The target is a peptidase from Campylobacterales, possibly a single domain of it.

Target sequence: MKNLSLEYIDIFDDNKTKNLTFSKHLINQKFNENSLFVTIVNGKSMQAVINHKALIVSDLSNKTLEDNGIYLLYYENEMWVKQYDLKNKNFISINPDFSHLVYKENDIKLVAKVLITFTNL

Starting minibinder: MLTKEERKKHAKEVIKAVKILAKKYKEGKINRAEALDIYIDIINSEFLPIKLGKEVIKIFLELLKGGVQ

The predicted pose of the binder on its target:
Amino acid sequence: MKNLSLEYIDIFDDNKTKNLTFSKHLINQKFNENSLFVTIVNGKSMQAVINHKALIVSDLSNKTLEDNGIYLLYYENEMWVKQYDLKNKNFISINPDFSHLVYKENDIKLVAKVLITFTNL
Amino acid sequence: MLTKEERKKHAKEVIKAVKILAKKYKEGKINRAEALDIYIDIINSEFLPIKLGKEVIKIFLELLKGGVQ
Repeated sequence: MKNLSLEYIDIFDDNKTKNLTFSKHLINQKFNENSLFVTIVNGKSMQAVINHKALIVSDLSNKTLEDNGIYLLYYENEMWVKQYDLKNKNFISINPDFSHLVYKENDIKLVAKVLITFTNL
Repeated sequence: MLTKEERKKHAKEVIKAVKILAKKYKEGKINRAEALDIYIDIINSEFLPIKLGKEVIKIFLELLKGGVQ
């Protein structure tokens, strides 16, 4: 059984390159191991599910939209993490304080599906 | 559905395109926003490669230096 070891850039620690190592069995869905990447969240719009400064592991090869799935999307030259609302075909913020941040499916470029998050307590 | 050979050829084309993009970015010929926009078009406008190399992912991470919001 092998762990995944993925590099990421820690924007909260002088942009140092770090490694996230964890068991691939922690991911509860199918994924393409060679298309995984780790980013750090700079924002509160997905709290308390994905916290500010949390790491997220995403699959660049997964563009399949599923209800309540969490995705990275590209809009207005920025990367956003949002939840897909199949009923309304929108991407929404889980944090109620950010409920005004809603993006129509046709207005964004879908980048990756978020698979797992890691939060320091 | 792509054959094994077609997926392999596509992956090589994606890697080549990303390397050219990275060179232009590092030479200052395009800025970060331009490079990220093109990167996403490359990844989303072709057949999805089965295997992406570490170099392709590393270039993406460099373009995401502000993190994800």

All structures and binding changes described here were computed, and none was observed in an experiment.

The first round tried L36Y+L48I. The binder's Leu36, in helix 2, packed against target Tyr74, while its loop residue Leu48 had no steady partner. The variant ranked about level with the start and was dropped. Tyr36 additionally reached target Asn77 and Met79, and Ile48 met target Leu60, but packing lost elsewhere may have offset these gains.

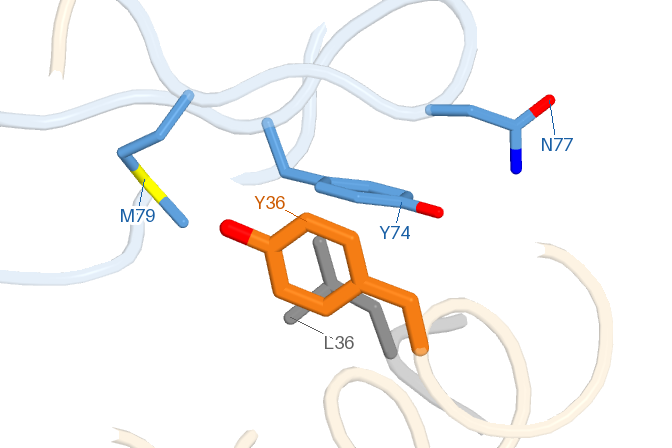
L36Y beside target Tyr74, Asn77 and Met79, with the old side chain gray, the new one orange and the target's residues blue. Dashes in these pictures mark polar contacts in a single prediction; the text goes by what most predictions agree on, which may be fewer bonds.

Next came L64T+Q69N. Binder Leu64, in helix 3, rested on target Met79. The binder's last residue, Gln69, hydrogen-bonded to target Glu78, packed on Trp80 and paired backbones with Met79 and Val81. Predicted binding was essentially unchanged, and neither mutation was kept. Both shorter side chains preserved these contacts, which probably explains the tie.

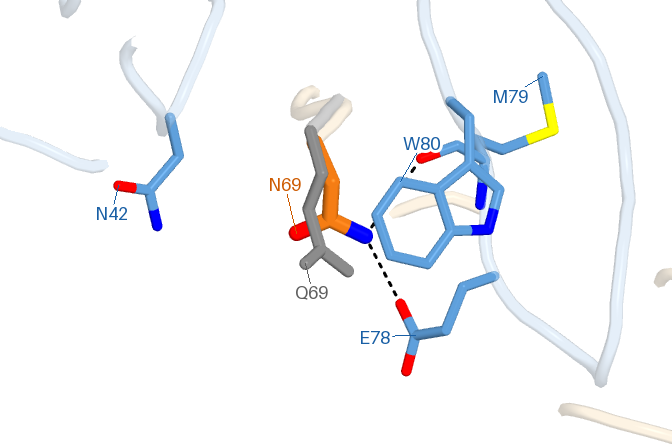
Q69N with target Glu78, Met79 and Trp80.

I40V+K65Q+Q69H revisited the binder's Gln69, along with Ile40, which lay against target Tyr74, Lys109 and Val111, and Lys65, which only grazed the target. The ranking held steady, so the start remained the best design so far. Val40 no longer reached target Val111, while His69 retained the glutamine's contacts, suggesting some tolerance at both positions.

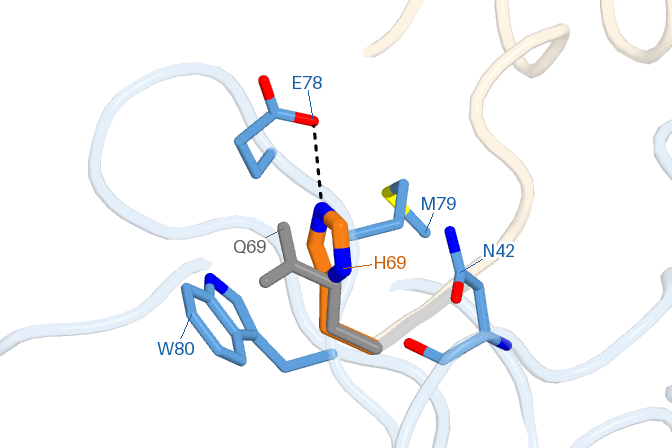
Q69H with target Glu78, Met79 and Trp80.

In N44E+L52Y, the outgoing Asn44 hydrogen-bonded to target Lys63 and the Leu110 backbone, and binder Leu52 touched target Leu60. The model found binding about as likely as before, and the pair was set aside. Glu44 traded its hydrogen bonds for packing on target Lys109, and Tyr52 added contact with target Ser35, apparently an even exchange.

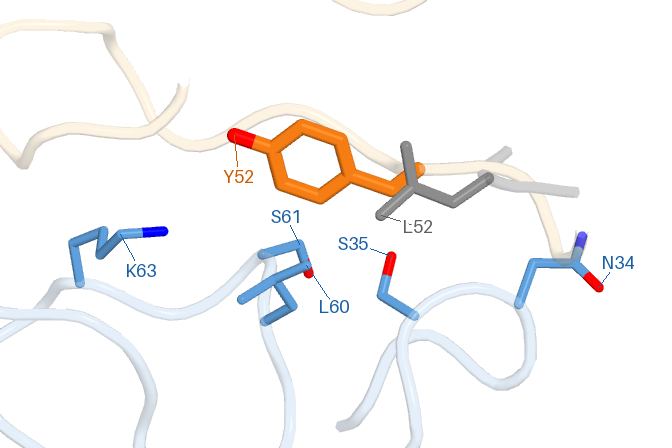
L52Y near target Ser35 and Leu60.

D37Y+L48Q replaced the binder's uninvolved Leu48 and its Asp37, which packed on target Tyr74 and formed a salt bridge with Lys109. This ranked no differently and was not adopted. Tyr37 packed against both target residues, perhaps compensating for the lost charge pair, while Gln48 merely brushed target Lys63.

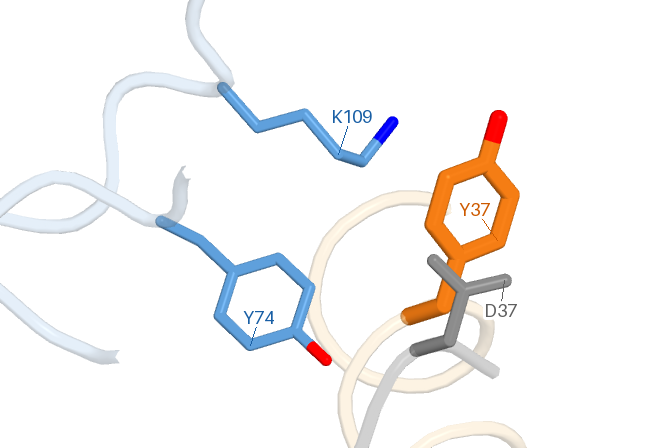
D37Y with target Tyr74 and Lys109.

Round six combined A33D+N44Q+V68I. Binder Ala33 skimmed target Tyr74 and Asn77, and Asn44 bonded to target Lys63 and Leu110. In the binder's tail, Val68 sat against target Thr39, Leu72 and Met79, its backbone bonded to target Ile40 and Asn42. The combination was predicted to strengthen binding and became the best design so far. Ile68 extended to target Ile56, Trp80 and Val81, Asp33 packed on target Asn77, and Gln44 kept only the Leu110 bond. Better filling of a hydrophobic pocket by isoleucine is plausible, although no variant isolated it.

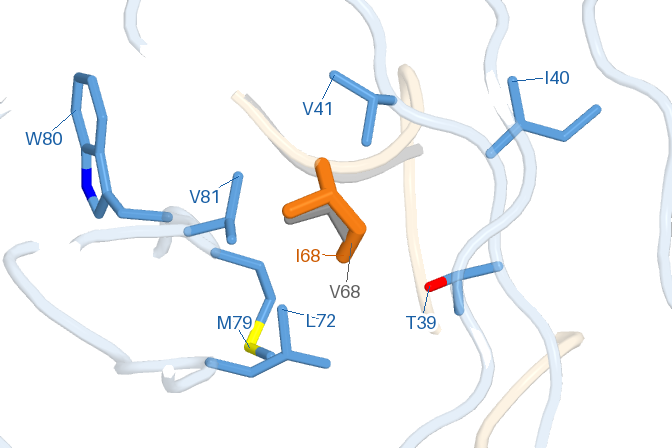
V68I among target Thr39, Leu72, Met79, Trp80 and Val81.

I57F+G66M altered binder Ile57, which leaned on target Phe37, and Gly66, whose backbone bonded to target Asn42. It ranked worse and was discarded. Phe57 spread to target Ser35 and Leu60, and Met66 kept the bond, but binder Phe60 lost target Val111. The added ring may have displaced helix 3, or the tail may have needed glycine's flexibility.

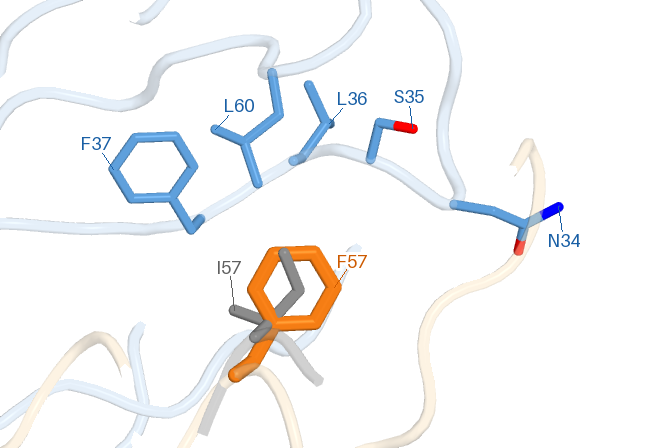
I57F with target Ser35, Phe37 and Leu60.

I40T+D41E+I43L concentrated on helix 2, where Ile40 touched target Tyr74 and Lys109, Asp41 was salt-bridged to that lysine, and Ile43 met target Leu60. By the model, binding became less likely, so the mutations were rejected. Glu41 and Leu43 kept their partners, and Thr40 hydrogen-bonded to target Lys109. A polar hydroxyl may have suited this largely nonpolar patch poorly.

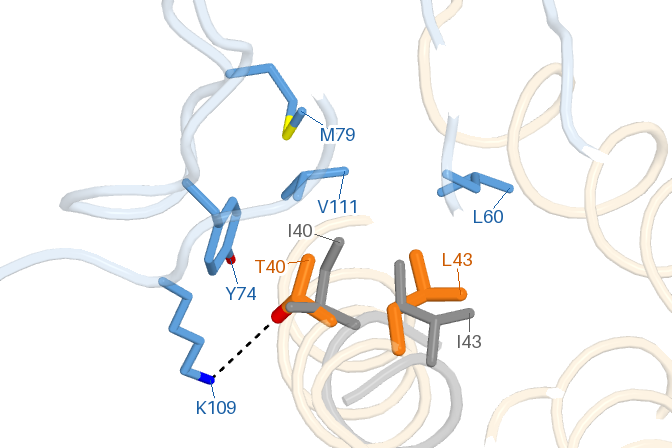
I40T and I43L near target Leu60, Tyr74 and Lys109.

I40L+K58G+L61K changed the same binder Ile40, plus Lys58 and Leu61 in helix 3, which lightly touched the target around Glu7 and Phe37. The variant ranked far worse and was abandoned. It could not be placed reliably on the target, leaving no contacts to interpret. Glycine may have destabilized the helix, or lysine put a charge near a hydrophobic surface.

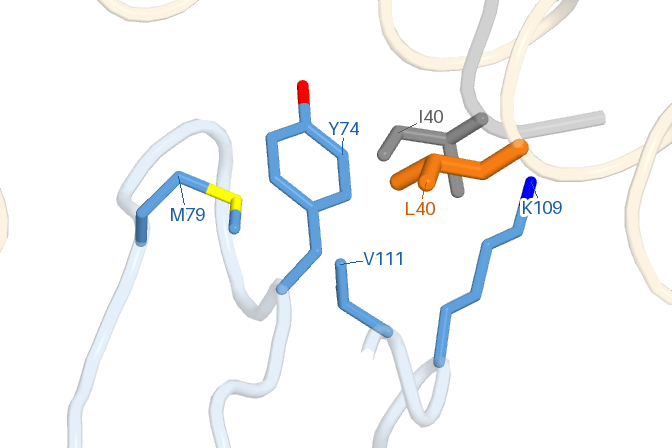
I40L with target Tyr74, Lys109 and Val111.

L36Y+K58H+Q69W involved the binder's Leu36 on target Tyr74, its peripheral Lys58, and its Gln69 beside target Glu78 and Trp80. Binding was predicted to weaken sharply, and nothing was retained. The model settled on no dependable arrangement. Tyr36 had been tolerated earlier, so the bulky Trp69 or His58 seemed the likelier cause.

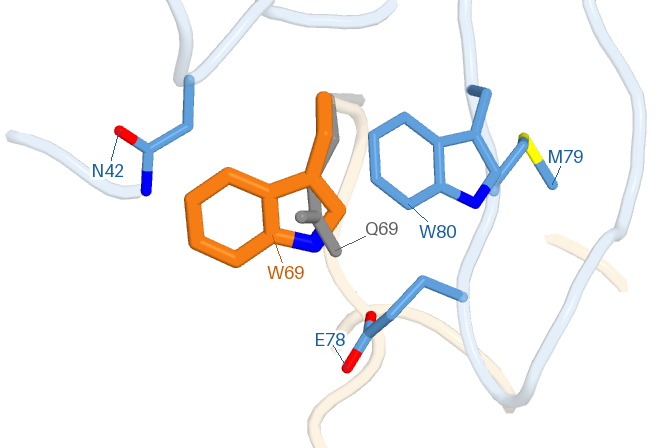
Q69W with target Glu78, Met79 and Trp80.

With Q44W+K65S+Q69G, the binder gave up Gln44, bonded to the target's Leu110 backbone, Lys65, which had no stable contact, and the side chain of Gln69. The result ranked far below the best design so far. Trp44 packed on target Lys109 and Leu110 without the hydrogen bond. Gly69 kept its backbone pairing but lost target Glu78 and Trp80, hinting that backbone bonds alone were not enough there.

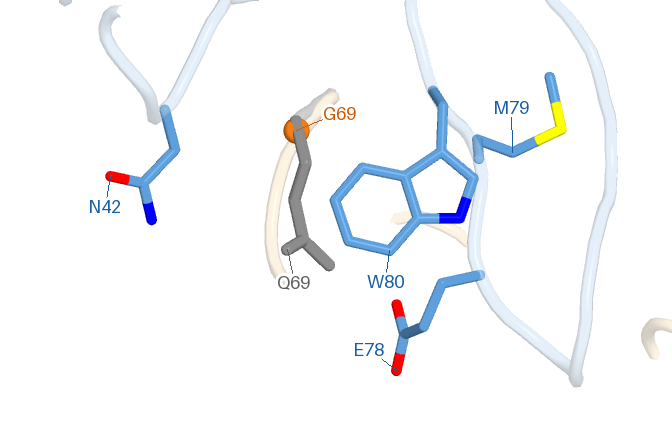
Q69G with target Glu78, Met79 and Trp80.

F60L+Q69R exchanged binder Phe60, which lay on target Phe37 and Val111, and again Gln69. This design ranked better, and both mutations were carried forward. The binder's new Leu60 touched target Phe37 and Leu60. Arg69 kept target Trp80 and the Met79 backbone bond, but lost the bonds to Glu78 and Val81. A positive charge near that glutamate may have helped, though the contacts did not clearly explain the gain.

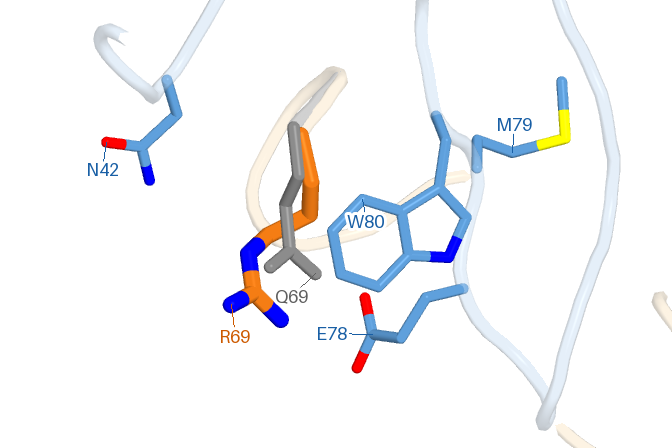
Q69R with target Glu78, Met79 and Trp80.

Q44F+L60M+L64K followed. Binder Gln44 bonded to target Leu110, binder Leu60 touched target Phe37 and Leu60, and binder Leu64 covered target Met79. The model judged this variant far less likely to bind, and it was dropped. No trustworthy complex emerged. Possible causes included a charge against the methionine and, as in the previous round's predecessor with Trp44, an aromatic ring at binder position 44.

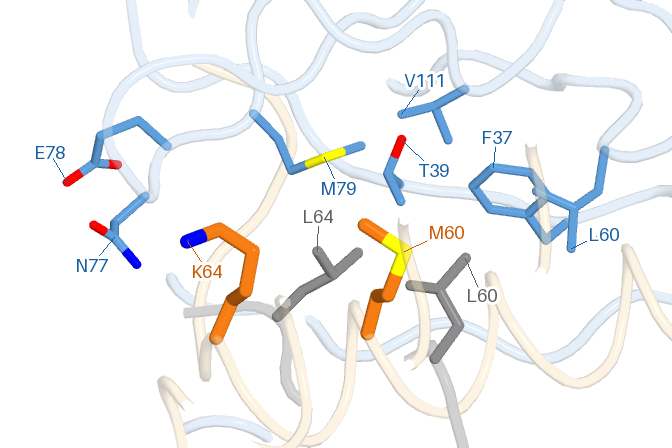
L64K and L60M, laid onto the earlier design's pose, near target Phe37, Leu60 and Met79.

In I40V+I43K+L61I, binder Ile40 had been on target Tyr74, Lys109 and Val111, Ile43 on target Leu60 and Val111, and Leu61 on target Phe37. The ranking fell steeply, ruling the set out. Val40 kept its partners, but Lys43 lost target Val111, and Ile61 moved to target Ile9. Valine had been tolerated before, so suspicion fell on the lost hydrophobic packing or on Lys43 lying near the target's own Lys63.

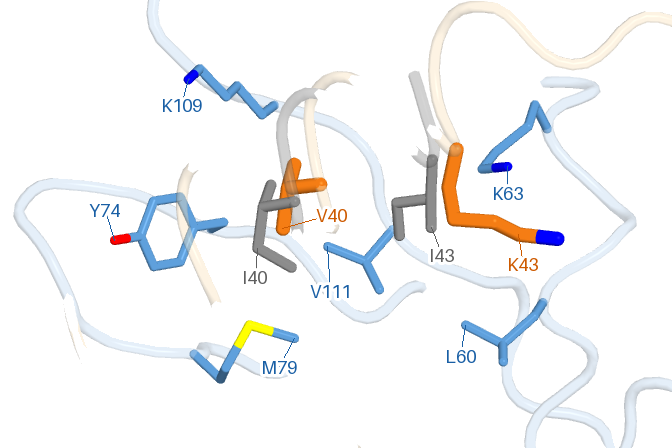
I40V and I43K near target Leu60, Lys63 and Val111.

L52N+I57T+R69P replaced binder Leu52 and Ile57, both against target Ser35 and Leu60, the latter also on Phe37, and Arg69, backbone-bonded to target Met79. It was predicted to weaken binding greatly and was not kept. Asn52 lost steady contact, and Thr57 offered the same partners a more polar surface. Pro69 stayed on target Trp80 but lost the Met79 bond, probably because proline has no backbone NH to donate.

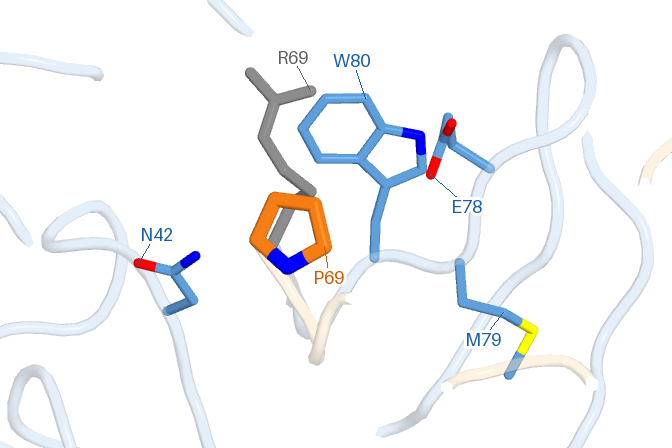
R69P with target Glu78, Met79 and Trp80.

D37E+I40M+I50V changed binder Asp37, hydrogen-bonded to target Tyr74, Ile40 in its patch beside that tyrosine, and Ile50, which packed on target Asn32 and Ser61. It ranked worse and was passed over. Glu37 gained a salt bridge to target Lys109, and Met40 shifted from that lysine to target Met79. Val50 shed its packing, and other binder contacts with target Leu60 and Phe37 disappeared, perhaps outweighing the new bridge.

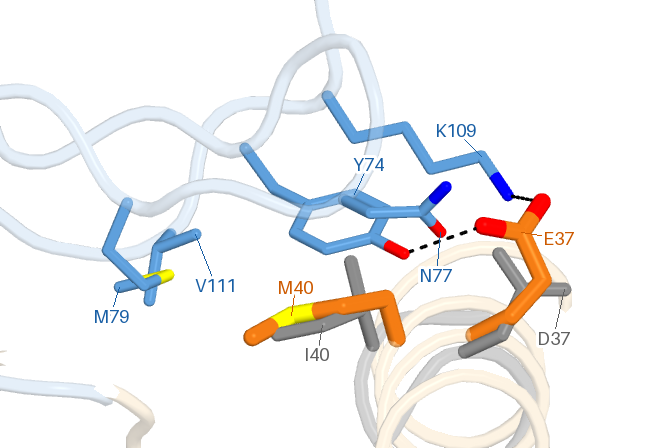
I40M and D37E with target Tyr74, Met79 and Lys109.

L36A+I40M+G53K altered binder Leu36 and Ile40, both on target Tyr74, and Gly53, backbone-bonded to target Asn34. By the model, this design was more likely to bind, and all the mutations were kept. Ala36 and Met40 retained their predecessors' partners, Lys53 packed on target Leu60, and binder Arg32 formed a salt bridge with target Glu78. Since Met40 had also appeared in a worse variant, context evidently mattered. Alanine may have made room for it, or replacing glycine may have steadied helix 3.

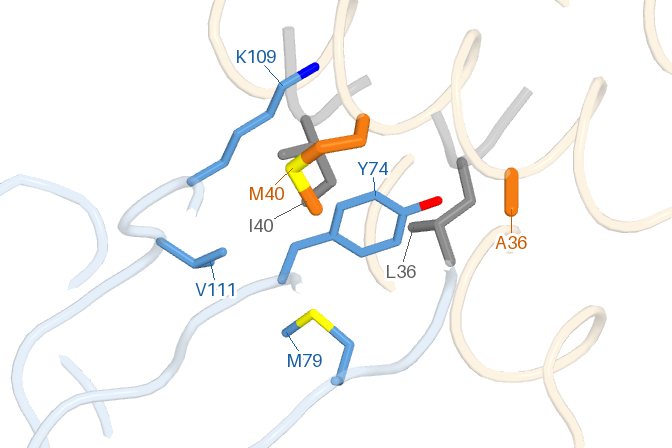
I40M and L36A with target Tyr74, Lys109 and Val111.

That design was the best overall. It ranked far better than the start, had a confidently modelled interface, and carried A33D+L36A+I40M+N44Q+G53K+F60L+V68I+Q69R.

Final sequence: MLTKEERKKHAKEVIKAVKILAKKYKEGKINRDEAADIYMDIIQSEFLPIKLKKEVIKILLELLKGGIR

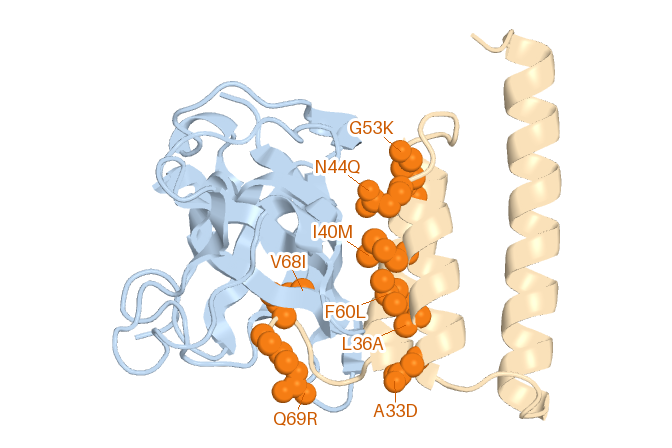
The final complex, with the target pale blue, the binder pale orange and side chains that differ from the start as orange spheres.

The predictions favor a binder whose tail pairs backbones with target Ile40, Asn42, Met79 and Val81. They favor isoleucine at binder position 68, in the pocket around target Leu72, and arginine at 69, which finally packed on target Trp80 and bridged to Glu78. Asparagine and histidine were also tolerated at 69. On helix 2, they favor a nonpolar residue at 40 against target Tyr74 and Val111, an acid at 41 facing target Lys109, and a polar residue at 44 near target Leu110. On helix 3, aliphatic side chains at 57 and 61 suited the surface formed by target Phe37, Leu60 and Met79.

Mutations were always tested together, so the warnings are tentative. The predictions disfavor glycine, proline or tryptophan at binder position 69, aromatics at 44, threonine at 40, phenylalanine or threonine at 57, and lysine at 43, 61 or 64.